Side-chain replacements in a minibinder against a Heteroconchia E3 ubiquitin-protein ligase

A loop tyrosine was the most distinctive residue of the site studied on this E3 ubiquitin-protein ligase from Heteroconchia. Nearby lay a lysine, two prolines flanking an aspartate, and the start of a helix. All structures and changes in binding described here were computed, and none was measured.

Target sequence, possibly a single domain: MVEPVICNPKKLKCGHIFCGECIDQSLRFKQWCPACGLVCGKITGDQPPGKMTVKQTQGFCTGYERDAKISITYEIFEGRQSECHPCPGKLYKGIMKTAYLPDNEQGRNICRMLRVAFERKLVFTIGSYRTTGQEGLITWNAIYHKTDNRPYTKFGYPDPTYLDSVTDELKRKGITLDDINPSDKLEGIITSD

Starting sequence of the 63-residue binder: QSPEEYDEMLPLMVRLYIAGLAPNGAAYLNEALKVLERLRRAGMDEKTYKAWKKMIEEALARQ

Structure prediction before any mutation:
């Protein structure tokens, strides 16, 4: 019994290797690894239109006292649900949320990956719609953010596990260091339509 | 970011907060290490344990 020869092998982000023709065909149906299910292509979500603003701000995140602080403000405009949402045509109210990262190498890279996530409409989603309401509920889409600027709080710092944890969450959304350029300007405003 | 996860961490967070305010932060940081060991025995994963331990030990070194 001879082992099969893998022609034009392709290695996915998860590390699994497949025949290039076979994996290309498989990925046309689902953009995930057939062996382990890890997302291995670009996915997009159903996040409504909005704006993401990144600024370096005064102070620091508790536990990162030698780093400056990155503030990320998300604004999701109010509107009507589209065909990709639970209740097309129904209203949802807008939201505004601010989150914080330490301005060190890891924090800057996470911020750039969050920008990719925002562009791919993966940061927010519209949750279950109640039939008695006229508005959908905009919620985080399984990417945990530190939104409390007060020290020693539930949704704030210190948390020495957070930067690694959110990196893993982004990887589950198909976003890694391979999707960013560390030389890209950090501060700025982007919109998502 | 489960409420249950934060509730289990509250005894640790309280001691760390007080350590930053108290004239003798080392005593509170040592109590925080004791709380952390209890959390480890109660099932805290090793990566999380090591991250918190390193943070507390660095704070002790600054005392």
């Amino acid at each position: 019994m001879v082992e099969p020869v893998i022609c034009n092998p392709k290695k996915l982000k998860c590390g699994h290797i497949f025949c290039g023709e076979c994996i290309d065909q498989s990925l046309r149906f689902k953009q995930w690894c057939p062996a382990c299910g890890l997302v291995c292509g670009k996915i997009t979500g159903d996040q409504p239109p909005g704006k993401m603003t990144v600024k370096q701000t005064q102070g620091f995140c508790t536990g990162y006292e030698r780093d400056a602080k990155i503030s990320i403000t998300y604004e999701i405009f109010e509107g009507r649900q589209s065909e990709c949402h639970p209740c097309p045509g129904k209203l949802y109210k807008g939201i505004m949320k601010t989150a914080y990262l330490p301005d060190n190498e890891q924090g800057r890279n996470i911020c750039r990956m969050l920008r990719v996530a925002f562009e791919r409409k993966l940061v927010f989603t519209i949750g279950s719609y109640r039939t008695t309401g006229q508005e959908g509920l905009i919620t985080w889409n399984a990417i945990y953010h530190k939104t409390d600027n007060r020290p020693y709080t539930k949704f704030g710092y210190p948390d020495p596990t957070y930067l690694d944890s959110v990196t893993d969450e982004l990887k589950r959304k198909g976003i890694t260091l391979d999707d960013i350029n560390p030389s890209d300007k950090l501060e700025g405003i982007i919109t998502s339509d | 970011q489960s409420p249950e996860e934060y509730d289990e961490m509250l005894p640790l967070m309280v001691r760390l907060y007080i350590a930053g305010l108290a004239p003798n932060g080392a005593a509170y940081l040592n109590e925080a290490l004791k709380v952390l060991e209890r959390l480890r025995r109660a099932g805290m994963d090793e990566k999380t344990y090591k991250a918190w331990k390193k943070m507390i030990e660095e704070a002790l070194a600054r005392q």

Initially, binder helix 1 rested on target Y152 through M13, L16 and Y17, with M13 also reaching P158. In helix 3, T48 met target T161, A51 met P160, and W52 and M55 covered the P158–P160 stretch. Each candidate carried replacements in the binder and was compared with the parent sequence, the best design up to that point.

A51L was strongly disfavored by the calculation. The alanine methyl had sat against target P160, and with leucine no reliable binding pose emerged, suggesting too little room for a larger side chain.

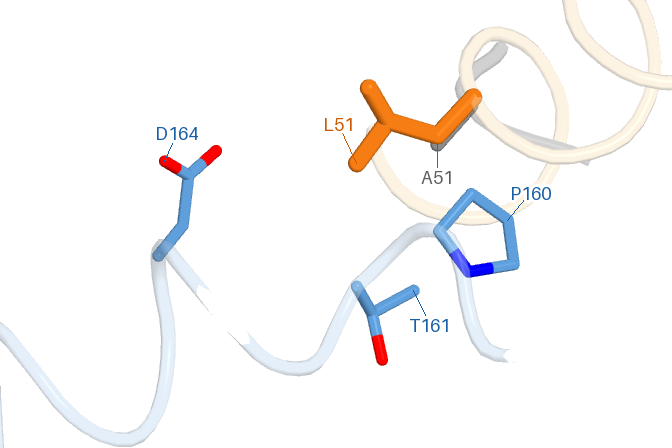
A51L near target P160, T161 and D164, with the old side chain in gray, the new one in orange and target residues in blue. These views use one predicted model apiece and draw its polar contacts as dashes; the text goes by what most predictions agree on, which may be fewer bonds.

V14L+I18G+K47Y outperformed the starting design in silico and became the parent sequence. None of the old side chains had touched the target consistently. Now L14 lay against target Y152, T153 and P158, G18 grazed Y152, and Y47 rested on T161 while hydrogen-bonding to D164. The binder also shifted: M13 and L16 lost their contacts, D7 formed a salt bridge with target K154, Y17 reached P158 and L21 met Y152. The gain could not be assigned to any one replacement.

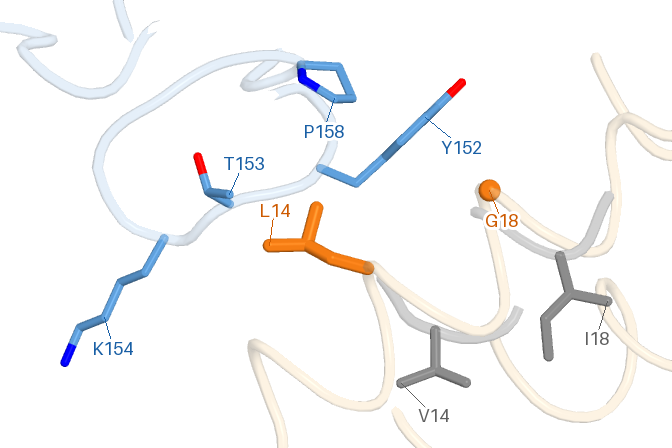
V14L and I18G with target Y152, T153, K154 and P158.

With L10Y+T48N, predicted binding was stronger, and both replacements were carried forward. In helix 1, L10 had only brushed target K154, whereas tyrosine packed against it, as aromatic rings often do along a lysine's hydrocarbon chain. In helix 3, N48 kept the threonine's contact with target T161 and added a hydrogen bond to it. Either change may have helped.

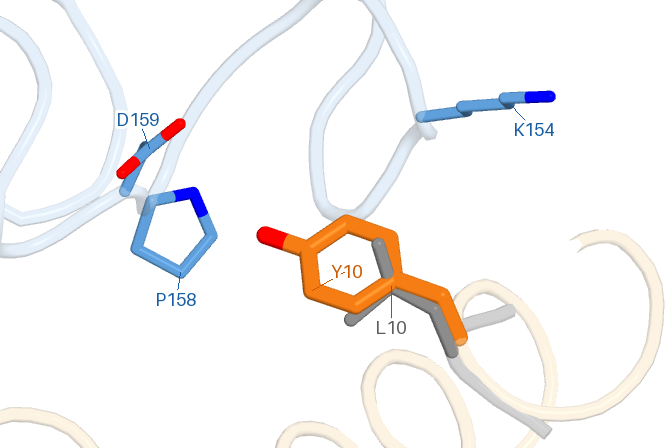
L10Y with target K154, P158 and D159.

L14M+G18A+A51I underperformed by a wide margin and gave no dependable pose. In the parent sequence, L14 lay on target Y152 and T153, G18 was close to Y152, and A51 faced P160. Crowding by I51 would be consistent with the A51L result, but the other two replacements could also have contributed.

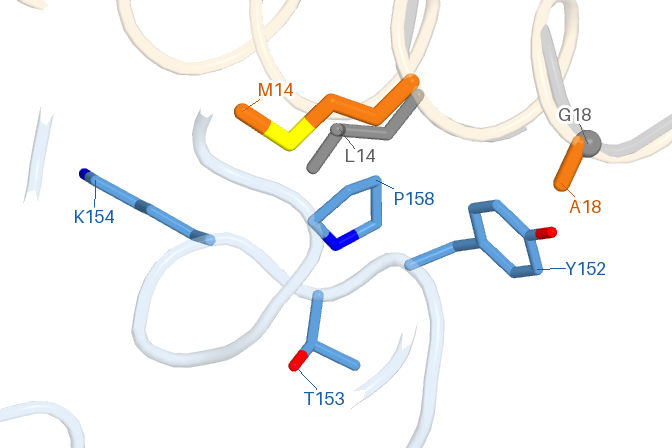
L14M and G18A, laid onto the parent pose, with target Y152, T153, K154 and P158.

The reversion Y47K left predicted binding essentially unchanged, and tyrosine was retained. Lysine only skimmed target T161 and lacked the hydrogen bond to D164. These contacts therefore seemed dispensable, although the lysine's charge may have compensated near the acidic target helix.

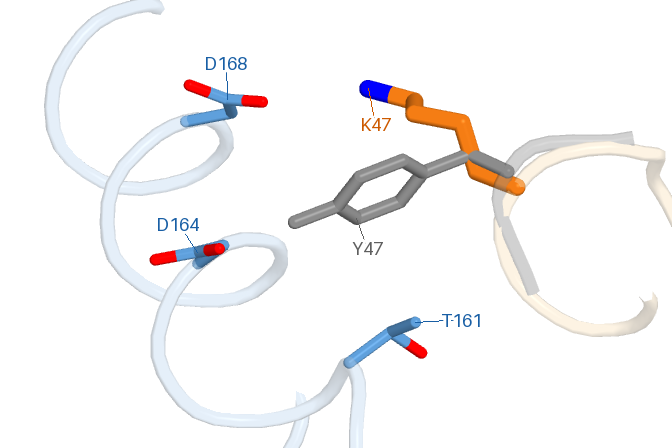
Y47K with target T161, D164 and D168.

Predicted binding was much weaker with L14V. The shorter valine still touched target Y152 but no longer reached T153, and a new contact between binder P11 and target K154 did not make up the difference. This single reversion isolated leucine as important, probably because its reach and shape fitted the loop.

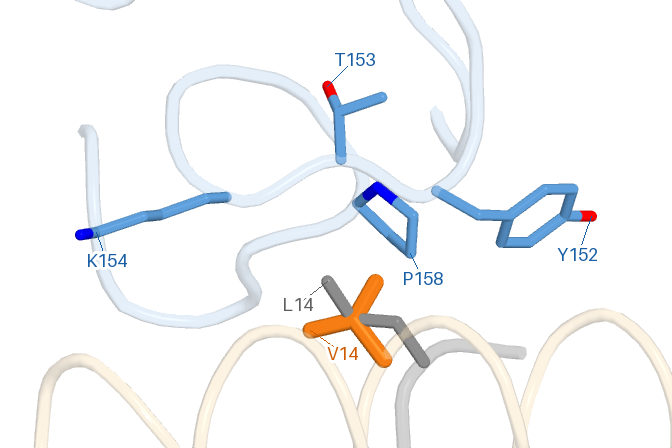
L14V with target Y152, T153, K154 and P158.

The calculation heavily disfavored Y10F. Y10 had packed against target K154, and removing only its hydroxyl left the binder without a credible pose. No hydrogen bond had been seen for that hydroxyl, and leucine had earlier supported a pose here, so the contacts did not explain the loss.

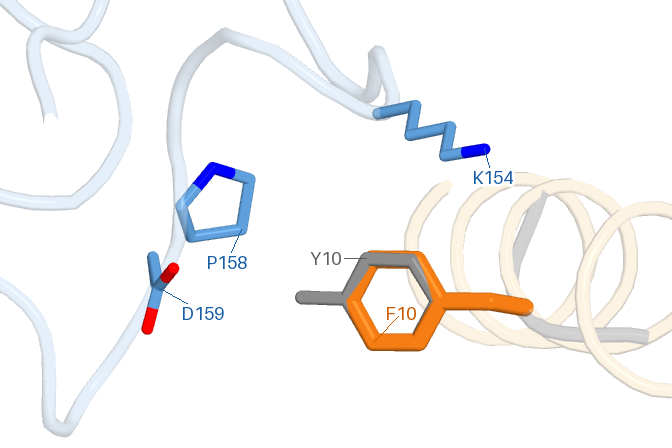
Y10F, laid onto the parent pose, with target K154, P158 and D159.

L14I+L21Q+A51L fell far below the parent sequence in silico, with no reliable pose. It altered both leucines that met target Y152, giving one a branch next to the backbone and making the other polar. It also included A51L, already disfavored in the starting design, so the individual costs of I14 and Q21 remained unknown.

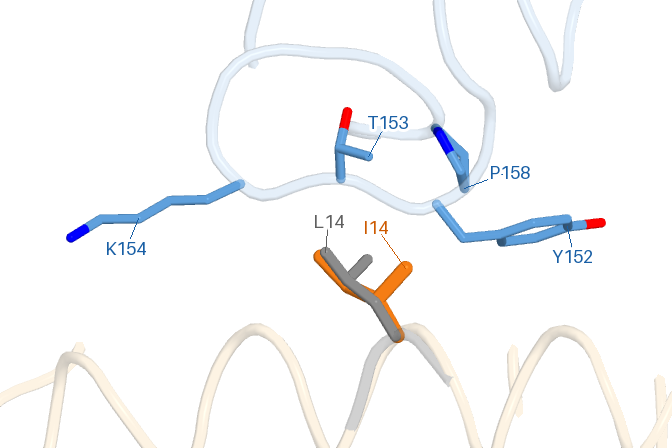
L14I, laid onto the parent pose, with target Y152, T153, K154 and P158.

For D7M+N48L, predicted binding was far weaker, and the binder adopted a different pose. M7 lay on target T153 in place of the aspartate's salt bridge to K154, while L48 moved to D159 and P160, giving up the asparagine's hydrogen bond to T161. The two polar interactions may have helped orient the helices in a way that hydrophobic contact could not.

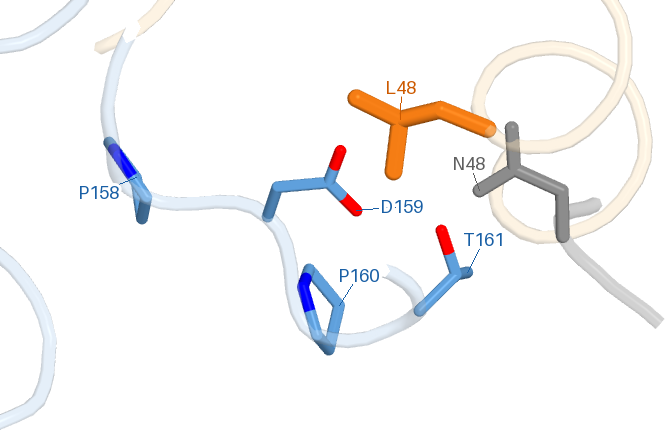
N48L with target P158, D159, P160 and T161.

L14T+Y47D+W52M was sharply disfavored by the calculation and could not be placed on the target with confidence. It shortened the side chain on target Y152 and T153, put a negative charge where Y47 had bonded to acidic D164, and removed the indole covering P158 and P160. Each was a plausible liability, since prolines in particular pack well against aromatic rings.

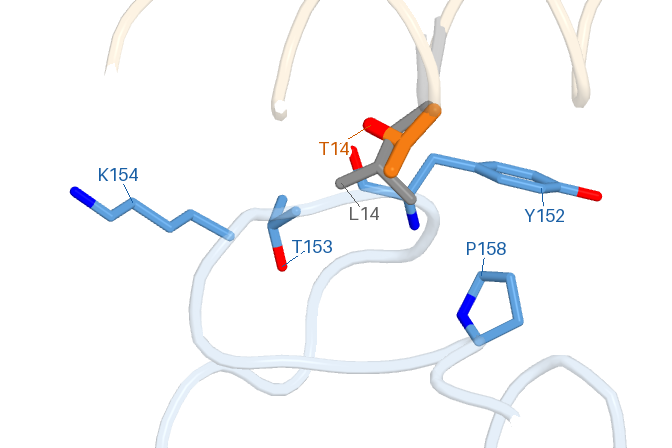
L14T, laid onto the parent pose, with target Y152, T153, K154 and P158.

L21F performed about as well as the parent sequence in silico and was not adopted. Leucine had packed against target Y152, whereas the larger phenylalanine made only glancing contact. Close packing at this end of helix 1 apparently mattered little.

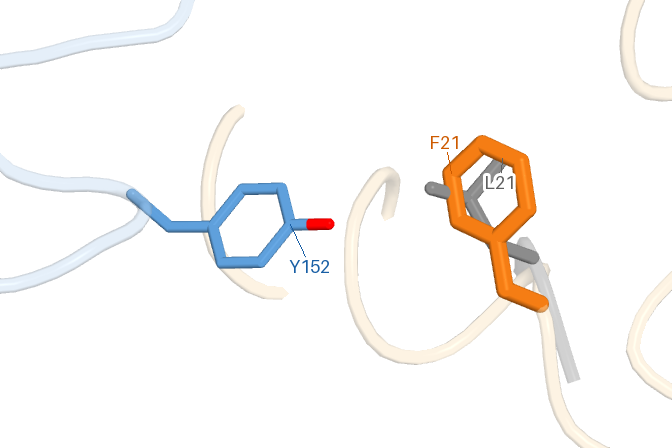
L21F with target Y152.

The calculation favored P11S, which became the new parent sequence. Proline had made no persistent target contact, and serine touched K154 only lightly, but binder D7 now packed against that lysine in addition to forming its salt bridge. Serine restores a backbone NH that proline lacks, which may have let helix 1 settle more closely against K154.

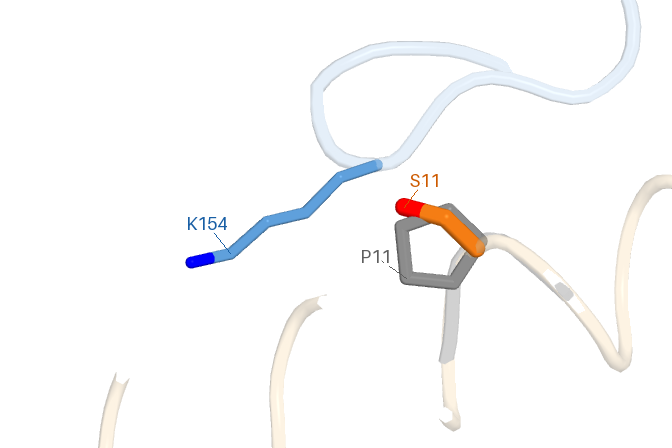
P11S with target K154.

L14Q+L21N+Y47R greatly underperformed in silico. Q14 preserved the packing on target Y152 and T153 and added hydrogen bonds to the backbone of T153, K154 and P158. N21 lost hold of Y152, and R47 traded the contacts with T161 and D164 for a salt bridge to D168. The new polar interactions may not have repaid the cost of stripping water from glutamine and losing hydrophobic cover on Y152.

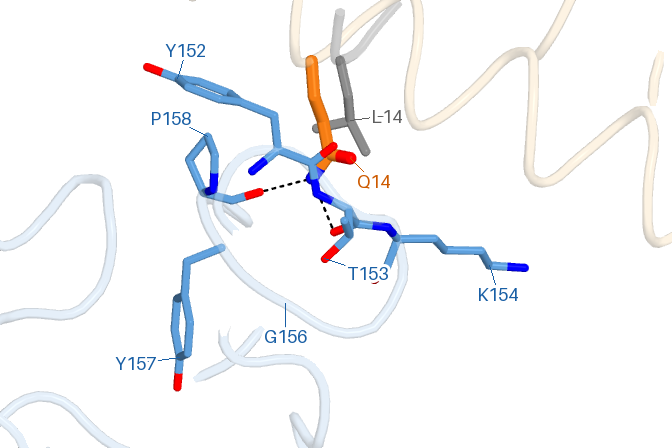
L14Q with target Y152, T153, K154, G156, Y157 and P158.

Y17D made predicted binding much weaker, and no trustworthy pose remained. The tyrosine ring had spanned target Y152 and P158. A short, charged aspartate was presumably unable to cover these largely nonpolar surfaces.

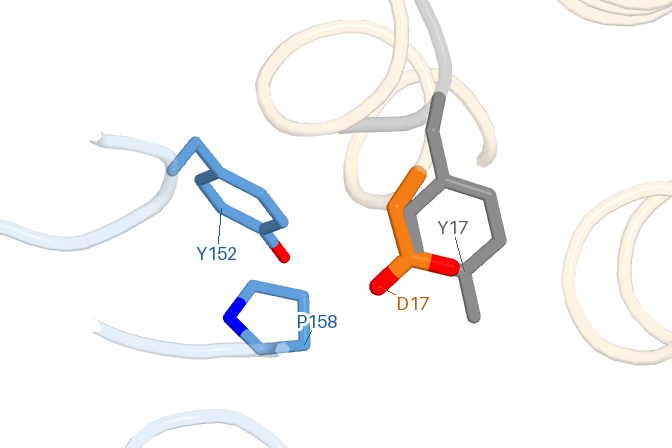
Y17D, laid onto the parent pose, with target Y152 and P158.

S11T+L14M was markedly disfavored by the calculation. T11 lost the serine's light touch on target K154, while M14 kept Y152 and T153 and also reached P158. The contacts alone did not account for so large a drop, though methionine's flexibility or threonine's extra branch might have.

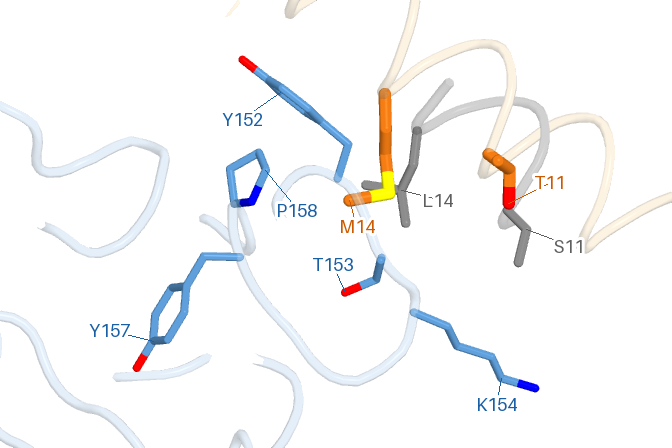
L14M and S11T with target Y152, T153, K154, Y157 and P158.

With G18D+W52Y, predicted binding was far weaker and the pose became uncertain. A carboxylate was introduced where glycine had just cleared target Y152, and a smaller ring replaced the tryptophan on P158 and P160. Crowding, reduced proline coverage or both could have been responsible.

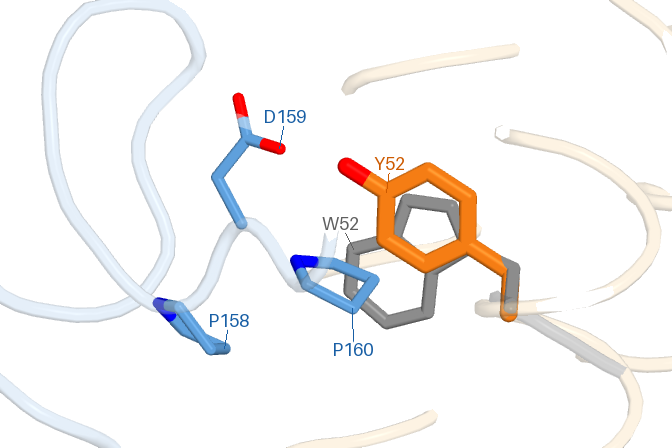
W52Y, laid onto the parent pose, with target P158, D159 and P160.

D7E+S11N+Y17K underperformed severely in silico, again without a dependable pose. It lengthened both D7 and S11 beside target K154 and exchanged the ring on Y152 and P158 for a charged chain. The result agreed with Y17D in suggesting that charge was unsuited to position 17, although lysine was not tested alone.

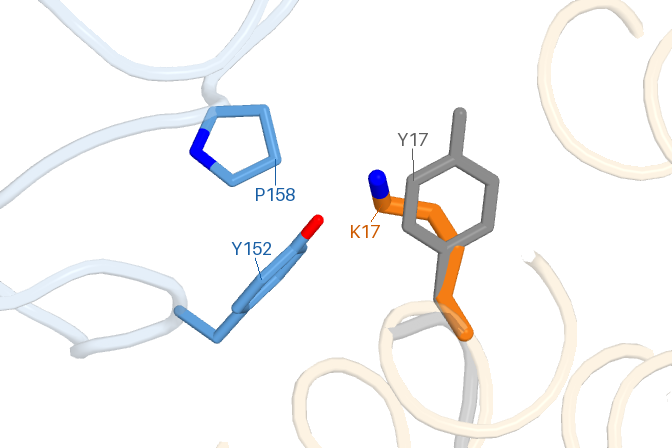
Y17K, laid onto the parent pose, with target Y152 and P158.

The best design overall carried L10Y+P11S+V14L+I18G+K47Y+T48N. Its predicted binding was much stronger than that of the starting design, and its interface was modelled with confidence.

Final sequence: QSPEEYDEMYSLMLRLYGAGLAPNGAAYLNEALKVLERLRRAGMDEYNYKAWKKMIEEALARQ

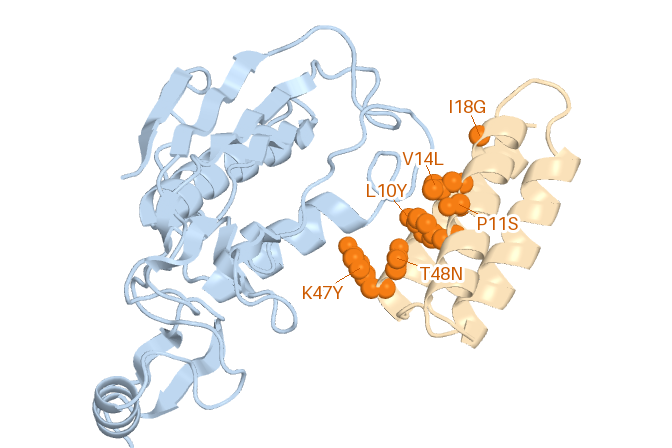
The final complex, with the target in pale blue, the binder in pale orange and side chains that differ from the start as orange spheres.

On helix 1, the predictions favored leucine at position 14 against target Y152 and T153, and tyrosine at 17 across Y152 and P158. Around target K154 they favored Y10 over phenylalanine and S11 over proline, alongside the salt bridge from D7. Every candidate that replaced L14 or Y17 was strongly disfavored, even when it gained contacts. So were those that enlarged G18, although that change was never made alone.

On helix 3, the predictions favored a small A51 against target P160, with W52 covering P158 and P160 and M55 beside P160. A polar N48 met T161, though its hydrogen bond was absent from the final model. The support for D7, N48 and W52 came only from combined replacements. Positions 21 and 47 were more forgiving, accepting phenylalanine and lysine respectively. The changes to avoid, by these predictions, were bulk at 51, charge at 17, and shorter or polar substitutes for leucine at 14.